A minibinder for a bacterial LUD domain-containing protein

A leucine sits midway along a strand of the target, a bacterial LUD domain-containing protein, offering a binder both a hydrophobic side chain to cover and a backbone to pair with. The starting design, a minibinder of 69 residues, uses both. Every structure and every effect on binding described here is a computed prediction, not a measurement.

Target sequence: MAMDSARDTILNRVSGALRDVARQPLPILPDEPRVSGDSTARVAATLAAIDYVSGKTRRVKNKVELQNALAELVSAERVKKALVWENRELRELGIAEMLSQLDVEIVSPSEDKRALALCDLGVTSTDAVLPQTGTLALRTTPEQAEIVSLLPRVHLAIFRPTDLRADLRETLMQIKDRAHAVLITGPSRTADIEKTLALGVHGPKEFYAWSFEGE

Starting binder sequence: GKTYIFPKSSLDEILEYLEDKYDDKVPKIYKNMLKTIIEVVDDENFIVELIFPGFRIIVEGDYVYIKED

The two are predicted to dock like this:
Amino acid sequence: MAMDSARDTILNRVSGALRDVARQPLPILPDEPRVSGDSTARVAATLAAIDYVSGKTRRVKNKVELQNALAELVSAERVKKALVWENRELRELGIAEMLSQLDVEIVSPSEDKRALALCDLGVTSTDAVLPQTGTLALRTTPEQAEIVSLLPRVHLAIFRPTDLRADLRETLMQIKDRAHAVLITGPSRTADIEKTLALGVHGPKEFYAWSFEGE
Amino acid sequence: GKTYIFPKSSLDEILEYLEDKYDDKVPKIYKNMLKTIIEVVDDENFIVELIFPGFRIIVEGDYVYIKED
């Protein structure tokens, strides 16, 4: 009796410790935003949710700040080659031009797979941002190649306060037509996309999400 | 990392797998996100890839794929 009790106590301690170490819970986020209709407060709550899930966040108020932040990112991540979405939002921001001024080679998303795999940075905008979970919704279009957010080791998403949505269902219904959609809640190191990319490709190790609040 | 495959009809098994693997405290909002995606993604041509820290979920056709880092 006593020997069995001591053995059970030891096993329970080991089992408990292994249980705590062996399991990693999903990030705990608020059940709902506490932000009343103020755009600035909603953006702050969104960035906090993204930060909680290990995204690196920044508020950028104008193109000068954007250029400085991009220079800092290029230096910190040692970026030499980049993929950039070819949509209106990123063209108007001048992202490709800013990267070229920083001596970063812009690779066309239409290049062969070997060239794409060498890219350090992928820059996207967002089609929607979900504040409750810090989730970015990215829709694949001819101008928005899906590999840009998935293949490079660093992903930078630039969103605007007007990209914030409260409702996942309506967001999905708006983007569900015959397209691949990526919902990003924090960084992931697995990018094995069975339908479009070869096995063994690792996804971004670093995820940056910047709110661009200028015109 | 390993890939696990579930039929869409096995939502309870998918949620149980996530809770067992990632702790009993899976946030309600993540469960609701997955349920909503499974309801909306009823077109075989619409693919949704959810990327979470440490794993990802792909909803395509009649199947849900869970890939671990």

That leucine is the target's Leu183. The binder's second strand, from Ile47 to Ile51, pairs with the strand that holds it, while the binder's second helix lies across the target's Thr133, Leu168 and Leu172. Each mutant is made from the best design so far and compared with it. Replacements always refer to the binder.

1. What does Phe46Tyr/Lys67Arg do? The predicted effect is neutral, and the starting design stays. In the loop before the second strand, Phe46 rests on the target's Ile175, Lys176 and Ala181; tyrosine adds a hydroxyl and hydrogen-bonds to the backbone of Ile175. In the last strand, Arg67 loses lysine's salt bridge to target Glu194, and as the pose shifts, binder Glu39 parts from target Arg169. Gains and losses may cancel.

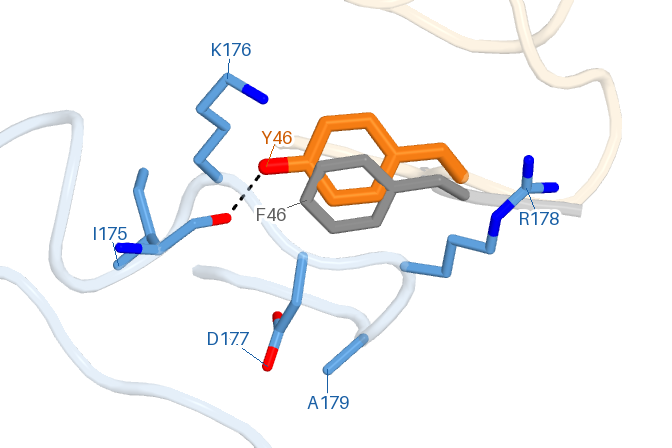
Phe46Tyr near target Ile175, Lys176 and Ala179, with the old binder laid onto the new pose, the old side chain gray, the new one orange and target residues blue. Here and below, any dashes link polar atoms that lie close in one sampled model; only those that persist from model to model count as bonds in the text.

2. How does Phe46Ala/Glu49Tyr fare? It scores about level with the starting design and is not kept. The small Ala46 reaches only target Ala179. On the pairing strand, Tyr49 gives up glutamate's hydrogen bond to target His180 but lies against Glu146, Leu150 and Val182, with the backbone pairing intact. The ring gained here may make up for the ring lost at 46.

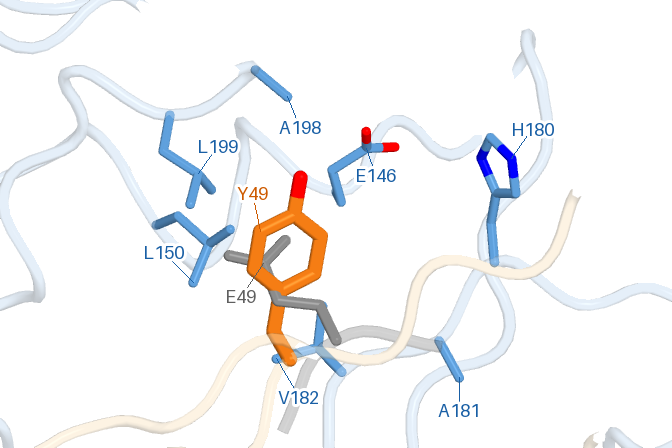
Glu49Tyr among target Glu146, Leu150, His180 and Val182.

3. What about Glu19Ser/Asp20Lys, in the first helix? These replacements are predicted to be neutral and are dropped. Both acids only graze target Arg23, and neither successor has a lasting contact. The pose moves somewhat, but those marginal contacts appear dispensable.

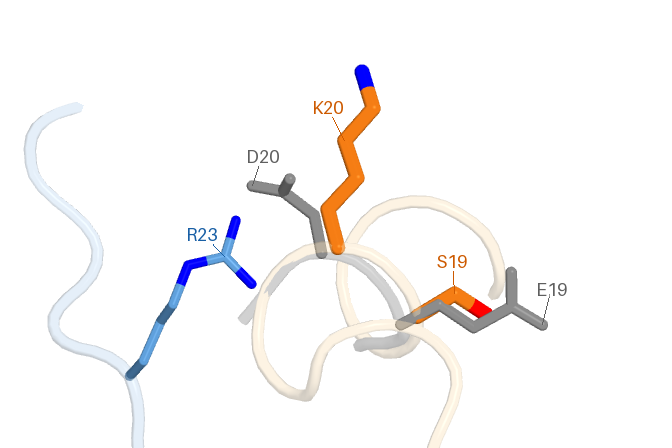
Glu19Ser/Asp20Lys near target Arg23, with the old binder laid onto the new pose.

4. How does Asp20Tyr/Glu49Arg/Lys67Met compare? It is computed to be favorable and becomes the best design so far. Arg49 keeps the strand's backbone bonds to target Ala181 and Leu183, and trades the hydrogen bond to His180 for a salt bridge with Glu146. Tyr20 reaches target Leu18, while Met67 loses lysine's contacts with target Asp192 and Glu194. A positive charge beside Glu146 is a plausible benefit, but three replacements and a shifted pose leave the credit unassigned.

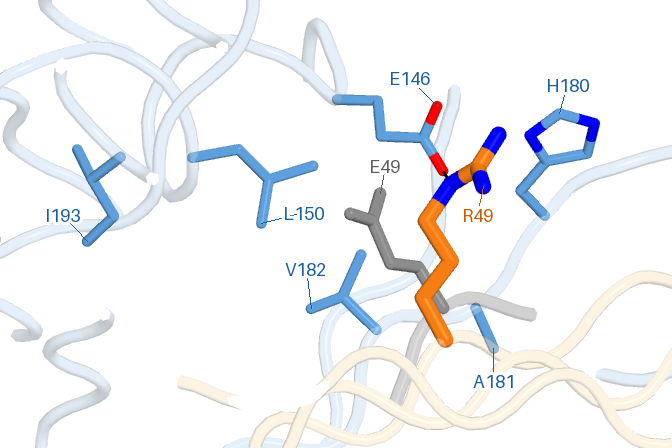
Glu49Arg beside target Glu146, Leu150 and His180.

5. What follows from Lys21Ala/Ile51Leu/Asp69Gln? This mutant is less likely to bind, by the model, and is set aside. On the pairing strand, Leu51 keeps the backbone bonds and the contact with target Ile184, but touches Val182 in place of Leu150. At the binder's end, Gln69 loses aspartate's hydrogen bonds to target Ser188 and the backbone of Arg189. Position 21 hardly meets the target either way, so the lost bonds or the reshaped side chain at 51 are likelier causes.

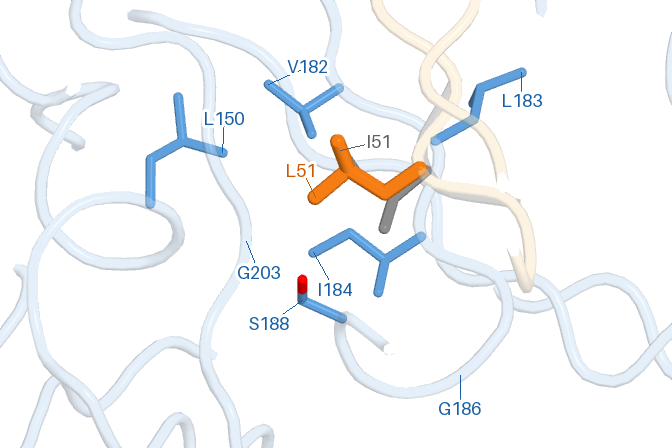
Ile51Leu near target Leu150, Val182 and Ile184.

6. What is the effect of Leu15Tyr/Phe52Ile? The predicted effect is positive, and both replacements are carried forward. Position 15, in the first helix, has no stable target contact before or after, and position 52 only brushes target Thr185 with either side chain. Isoleucine's branched shape generally suits a strand, but the contacts do not explain the gain.

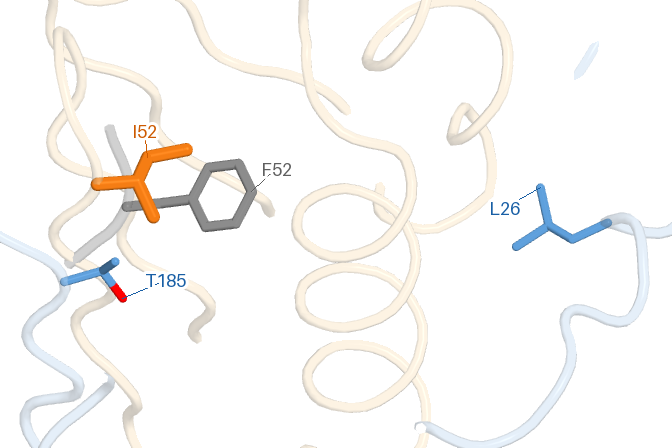
Phe52Ile near target Leu26 and Thr185.

7. Where does Tyr20Asp/Ile29Leu/Arg49Glu land? It scores about the same as the best design so far, which stands. Position 20 has no persistent contact in either model, and Leu29 keeps isoleucine's hold on target Gln132 and Thr133 from the second helix. Glu49 turns the salt bridge with target Glu146 into a meeting of like charges, yet preserves the backbone pairing. Either that charge matters little or another replacement offsets it.

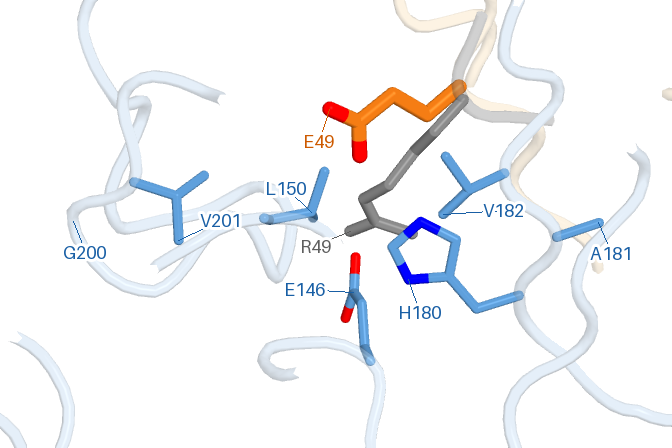
Arg49Glu near target Glu146, His180 and Val182.

8. What comes of Tyr17Ile/Asn32Lys? The pair is predicted to be beneficial and joins the best design so far. Neither position, in the first and second helices respectively, holds the target steadily before or after. The pose shifts, and binder Tyr20 takes over from Phe6 against target Val14. The effect may be indirect, as these contacts offer no clear explanation.

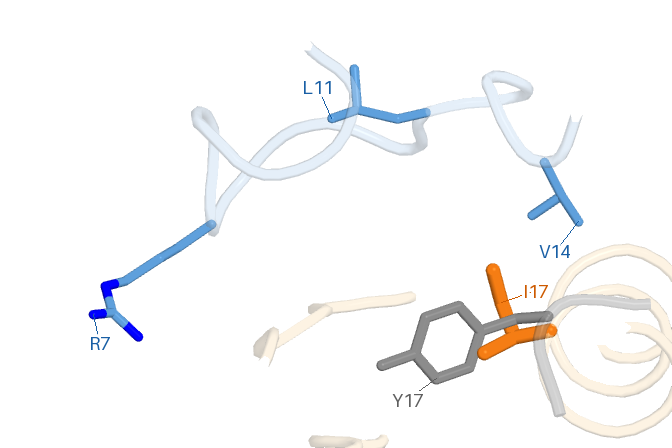
Tyr17Ile with target Arg7, Leu11 and Val14.

9. How does Ile5Arg/Pro27Lys/Arg49Gln turn out? It is computed to be neutral and is not adopted. Position 5, in the first strand, stays clear of the target, and Lys27 loses the loop proline's contact with target Leu29. Uncharged Gln49 gives up the salt bridge to target Glu146 but retains the backbone bonds and the packing on Val182. This suggests that the pairing at 49 counts for more than the charge.

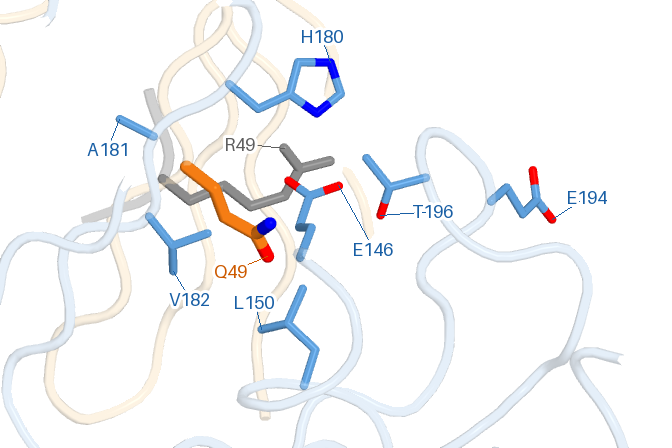
Arg49Gln near target Glu146, Val182 and Glu194.

10. What happens with Ile17Val/Leu50Tyr? The mutant scores far below the best design so far and is discarded. Leu50, on the pairing strand, packs against target Leu183; Tyr50 meets Thr185 instead, and the binder adopts a different pose. There Val17 touches target Val14, Ser15 and Leu18, which Ile17 does not. A large ring with a polar tip probably fits poorly over Leu183, though it is not tested alone.

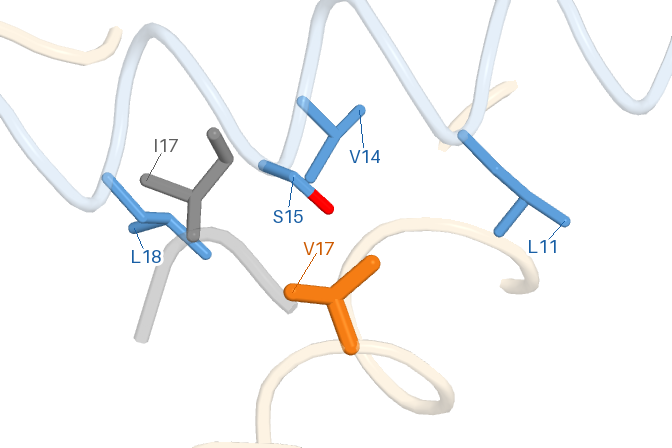
Ile17Val near target Val14, Ser15 and Leu18, with the old binder laid onto the new pose.

11. What does Asp24Glu/Lys28Tyr/Ile52Ser bring? The predicted effect is strongly negative, so none is kept. Lys28, early in the second helix, lies against target Asp31 and bonds to it through the backbone; Tyr28 loses both interactions. Loop position 24 has no firm contact either way. Ser52 only skims the target, but a small polar residue could weaken the end of the pairing strand. Changes at 28 or 52 could thus account for the loss and the shifted pose.

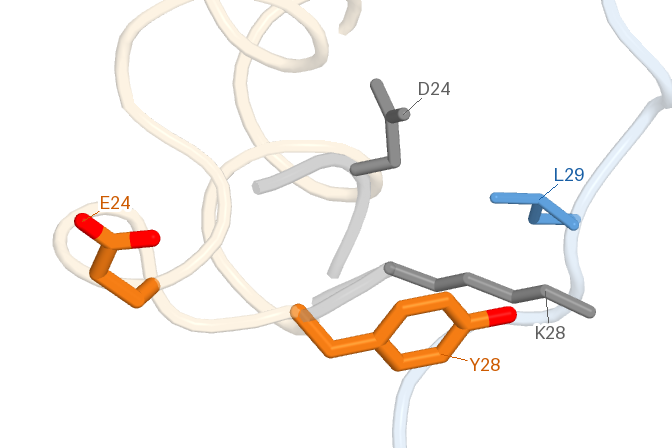
Asp24Glu/Lys28Tyr near target Leu29, with the old binder laid onto the new pose.

12. How does the model judge Ile5Asp/Pro53Met/Met67Lys? It is computed to be highly unfavorable and is rejected. Pro53, just past the pairing strand, nestles against target Pro27 and Val53, whereas flexible Met53 scarcely reaches Thr185. Lys67 exchanges methionine's packing on target Thr190 for a glancing contact with Asp192. Asp5 has no steady contact, although aspartate generally suits strands poorly. Lost packing and a less stable fold are both possible causes.

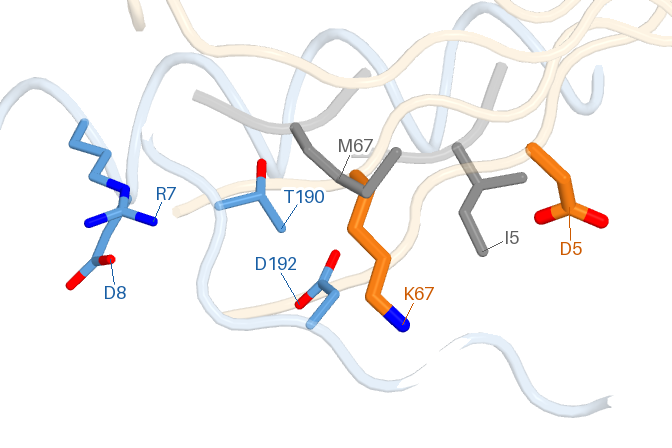
Ile5Asp/Met67Lys with target Arg7, Asp8, Thr190 and Asp192.

13. What about Ser10Phe/Tyr20Phe/Lys28Leu? This mutant is much less likely to bind, by the model, and is left behind. It has no reliable pose, so its contacts cannot be read. Beforehand, loop residue Ser10 is free of the target, Tyr20 touches target Val14 and Lys28 engages target Asp31. Both mutants that replace Lys28 fare badly, hinting that lysine suits this acidic neighbor, but each carries other replacements.

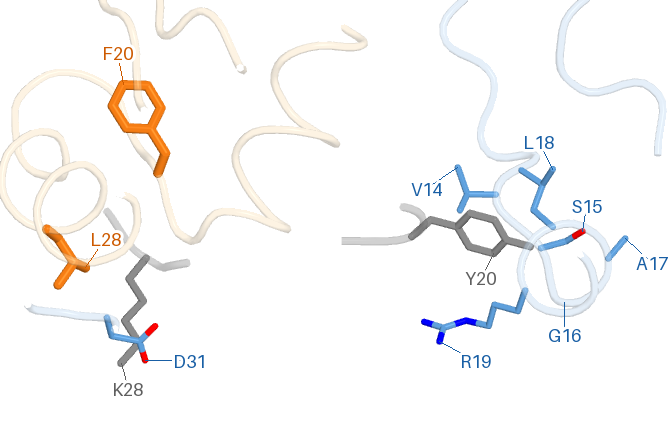
Tyr20Phe/Lys28Leu near target Val14, Leu18 and Asp31, with the mutant laid onto the earlier design's pose.

14. What results from Ile5Phe/Tyr30His? It is predicted to be strongly deleterious, and the best design so far is unchanged. From the second helix, Tyr30 spans target Leu29, Thr133 and Thr185; the smaller, more polar His30 just grazes Thr185, and the pose shifts. Position 5 again has no steady contact, making the lost tyrosine packing the more direct explanation, though Phe5 could disturb the fold.

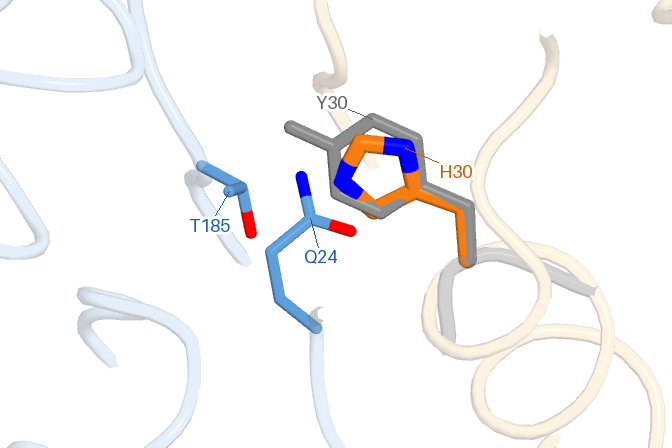
Tyr30His near target Gln24 and Thr185, with the old binder laid onto the new pose.

15. What does Tyr20Asp do alone? It is computed to be favorable and is kept. Tyr20 packs on target Val14, whereas Asp20 has no lasting contact, and the pose shifts. Losing a contact does not itself explain a gain; perhaps the binder seats better without it. The result also suggests that Asp20 could have masked a cost of Glu49 or Leu29 in mutant 7.

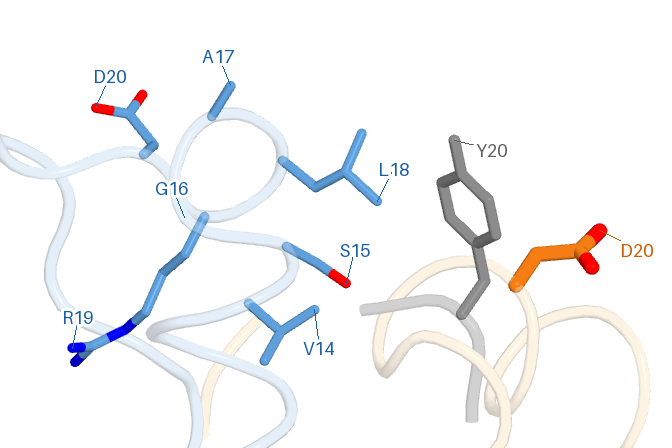
Tyr20Asp beside the target stretch from Val14 to Asp20.

This last mutant is the best design overall. It carries Leu15Tyr/Tyr17Ile/Asn32Lys/Glu49Arg/Phe52Ile/Lys67Met, has a confidently modelled interface and is predicted to bind far better than the starting design.

Final binder sequence: GKTYIFPKSSLDEIYEILEDKYDDKVPKIYKKMLKTIIEVVDDENFIVRLIIPGFRIIVEGDYVYIMED

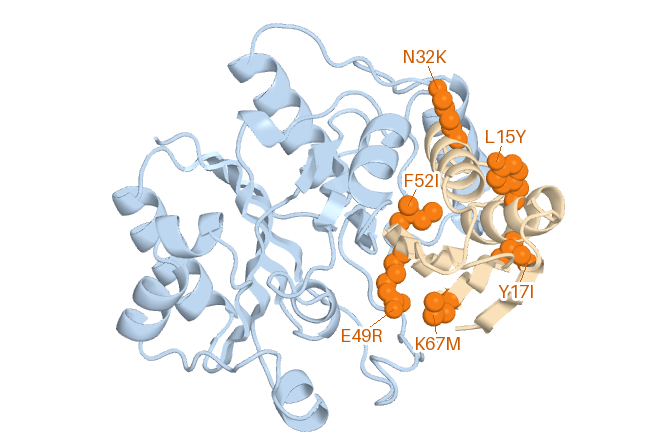
The final complex, with the target pale blue, the binder pale orange and side chains that differ from the start as orange spheres.

For this target, the predictions favor a binder strand whose positions 47, 49 and 51 pair with the backbone of target Ala181, Leu183 and Thr185. Aliphatic side chains at binder positions 37, 48 and 50 cover target Leu183, while Met33, Thr36 and Val40 extend the packing over target Leu168 and Leu172. A large aromatic at binder position 30 and a proline at 53 appear to secure one end of this surface. Phe46 covers the other, though it seems more replaceable.

Around the rim, the favored design matches charges. Binder Lys28, Lys32, Glu39, Asp42 and Arg56 form salt bridges with target Asp31, Glu32, Arg169, Lys176 and Asp192, respectively. Binder Arg49 reaches target Glu146, Asp192 and Glu194, although mutants with other side chains there hold their ground. At binder position 20, the one isolated replacement favors aspartate over tyrosine.

The predictions argue against a bulky ring at binder position 50, a smaller one at 30, serine at 52, and giving up Lys28, Pro53 or the hydrogen bonds of Asp69. Each of these cautions is an inference from mutants with several replacements.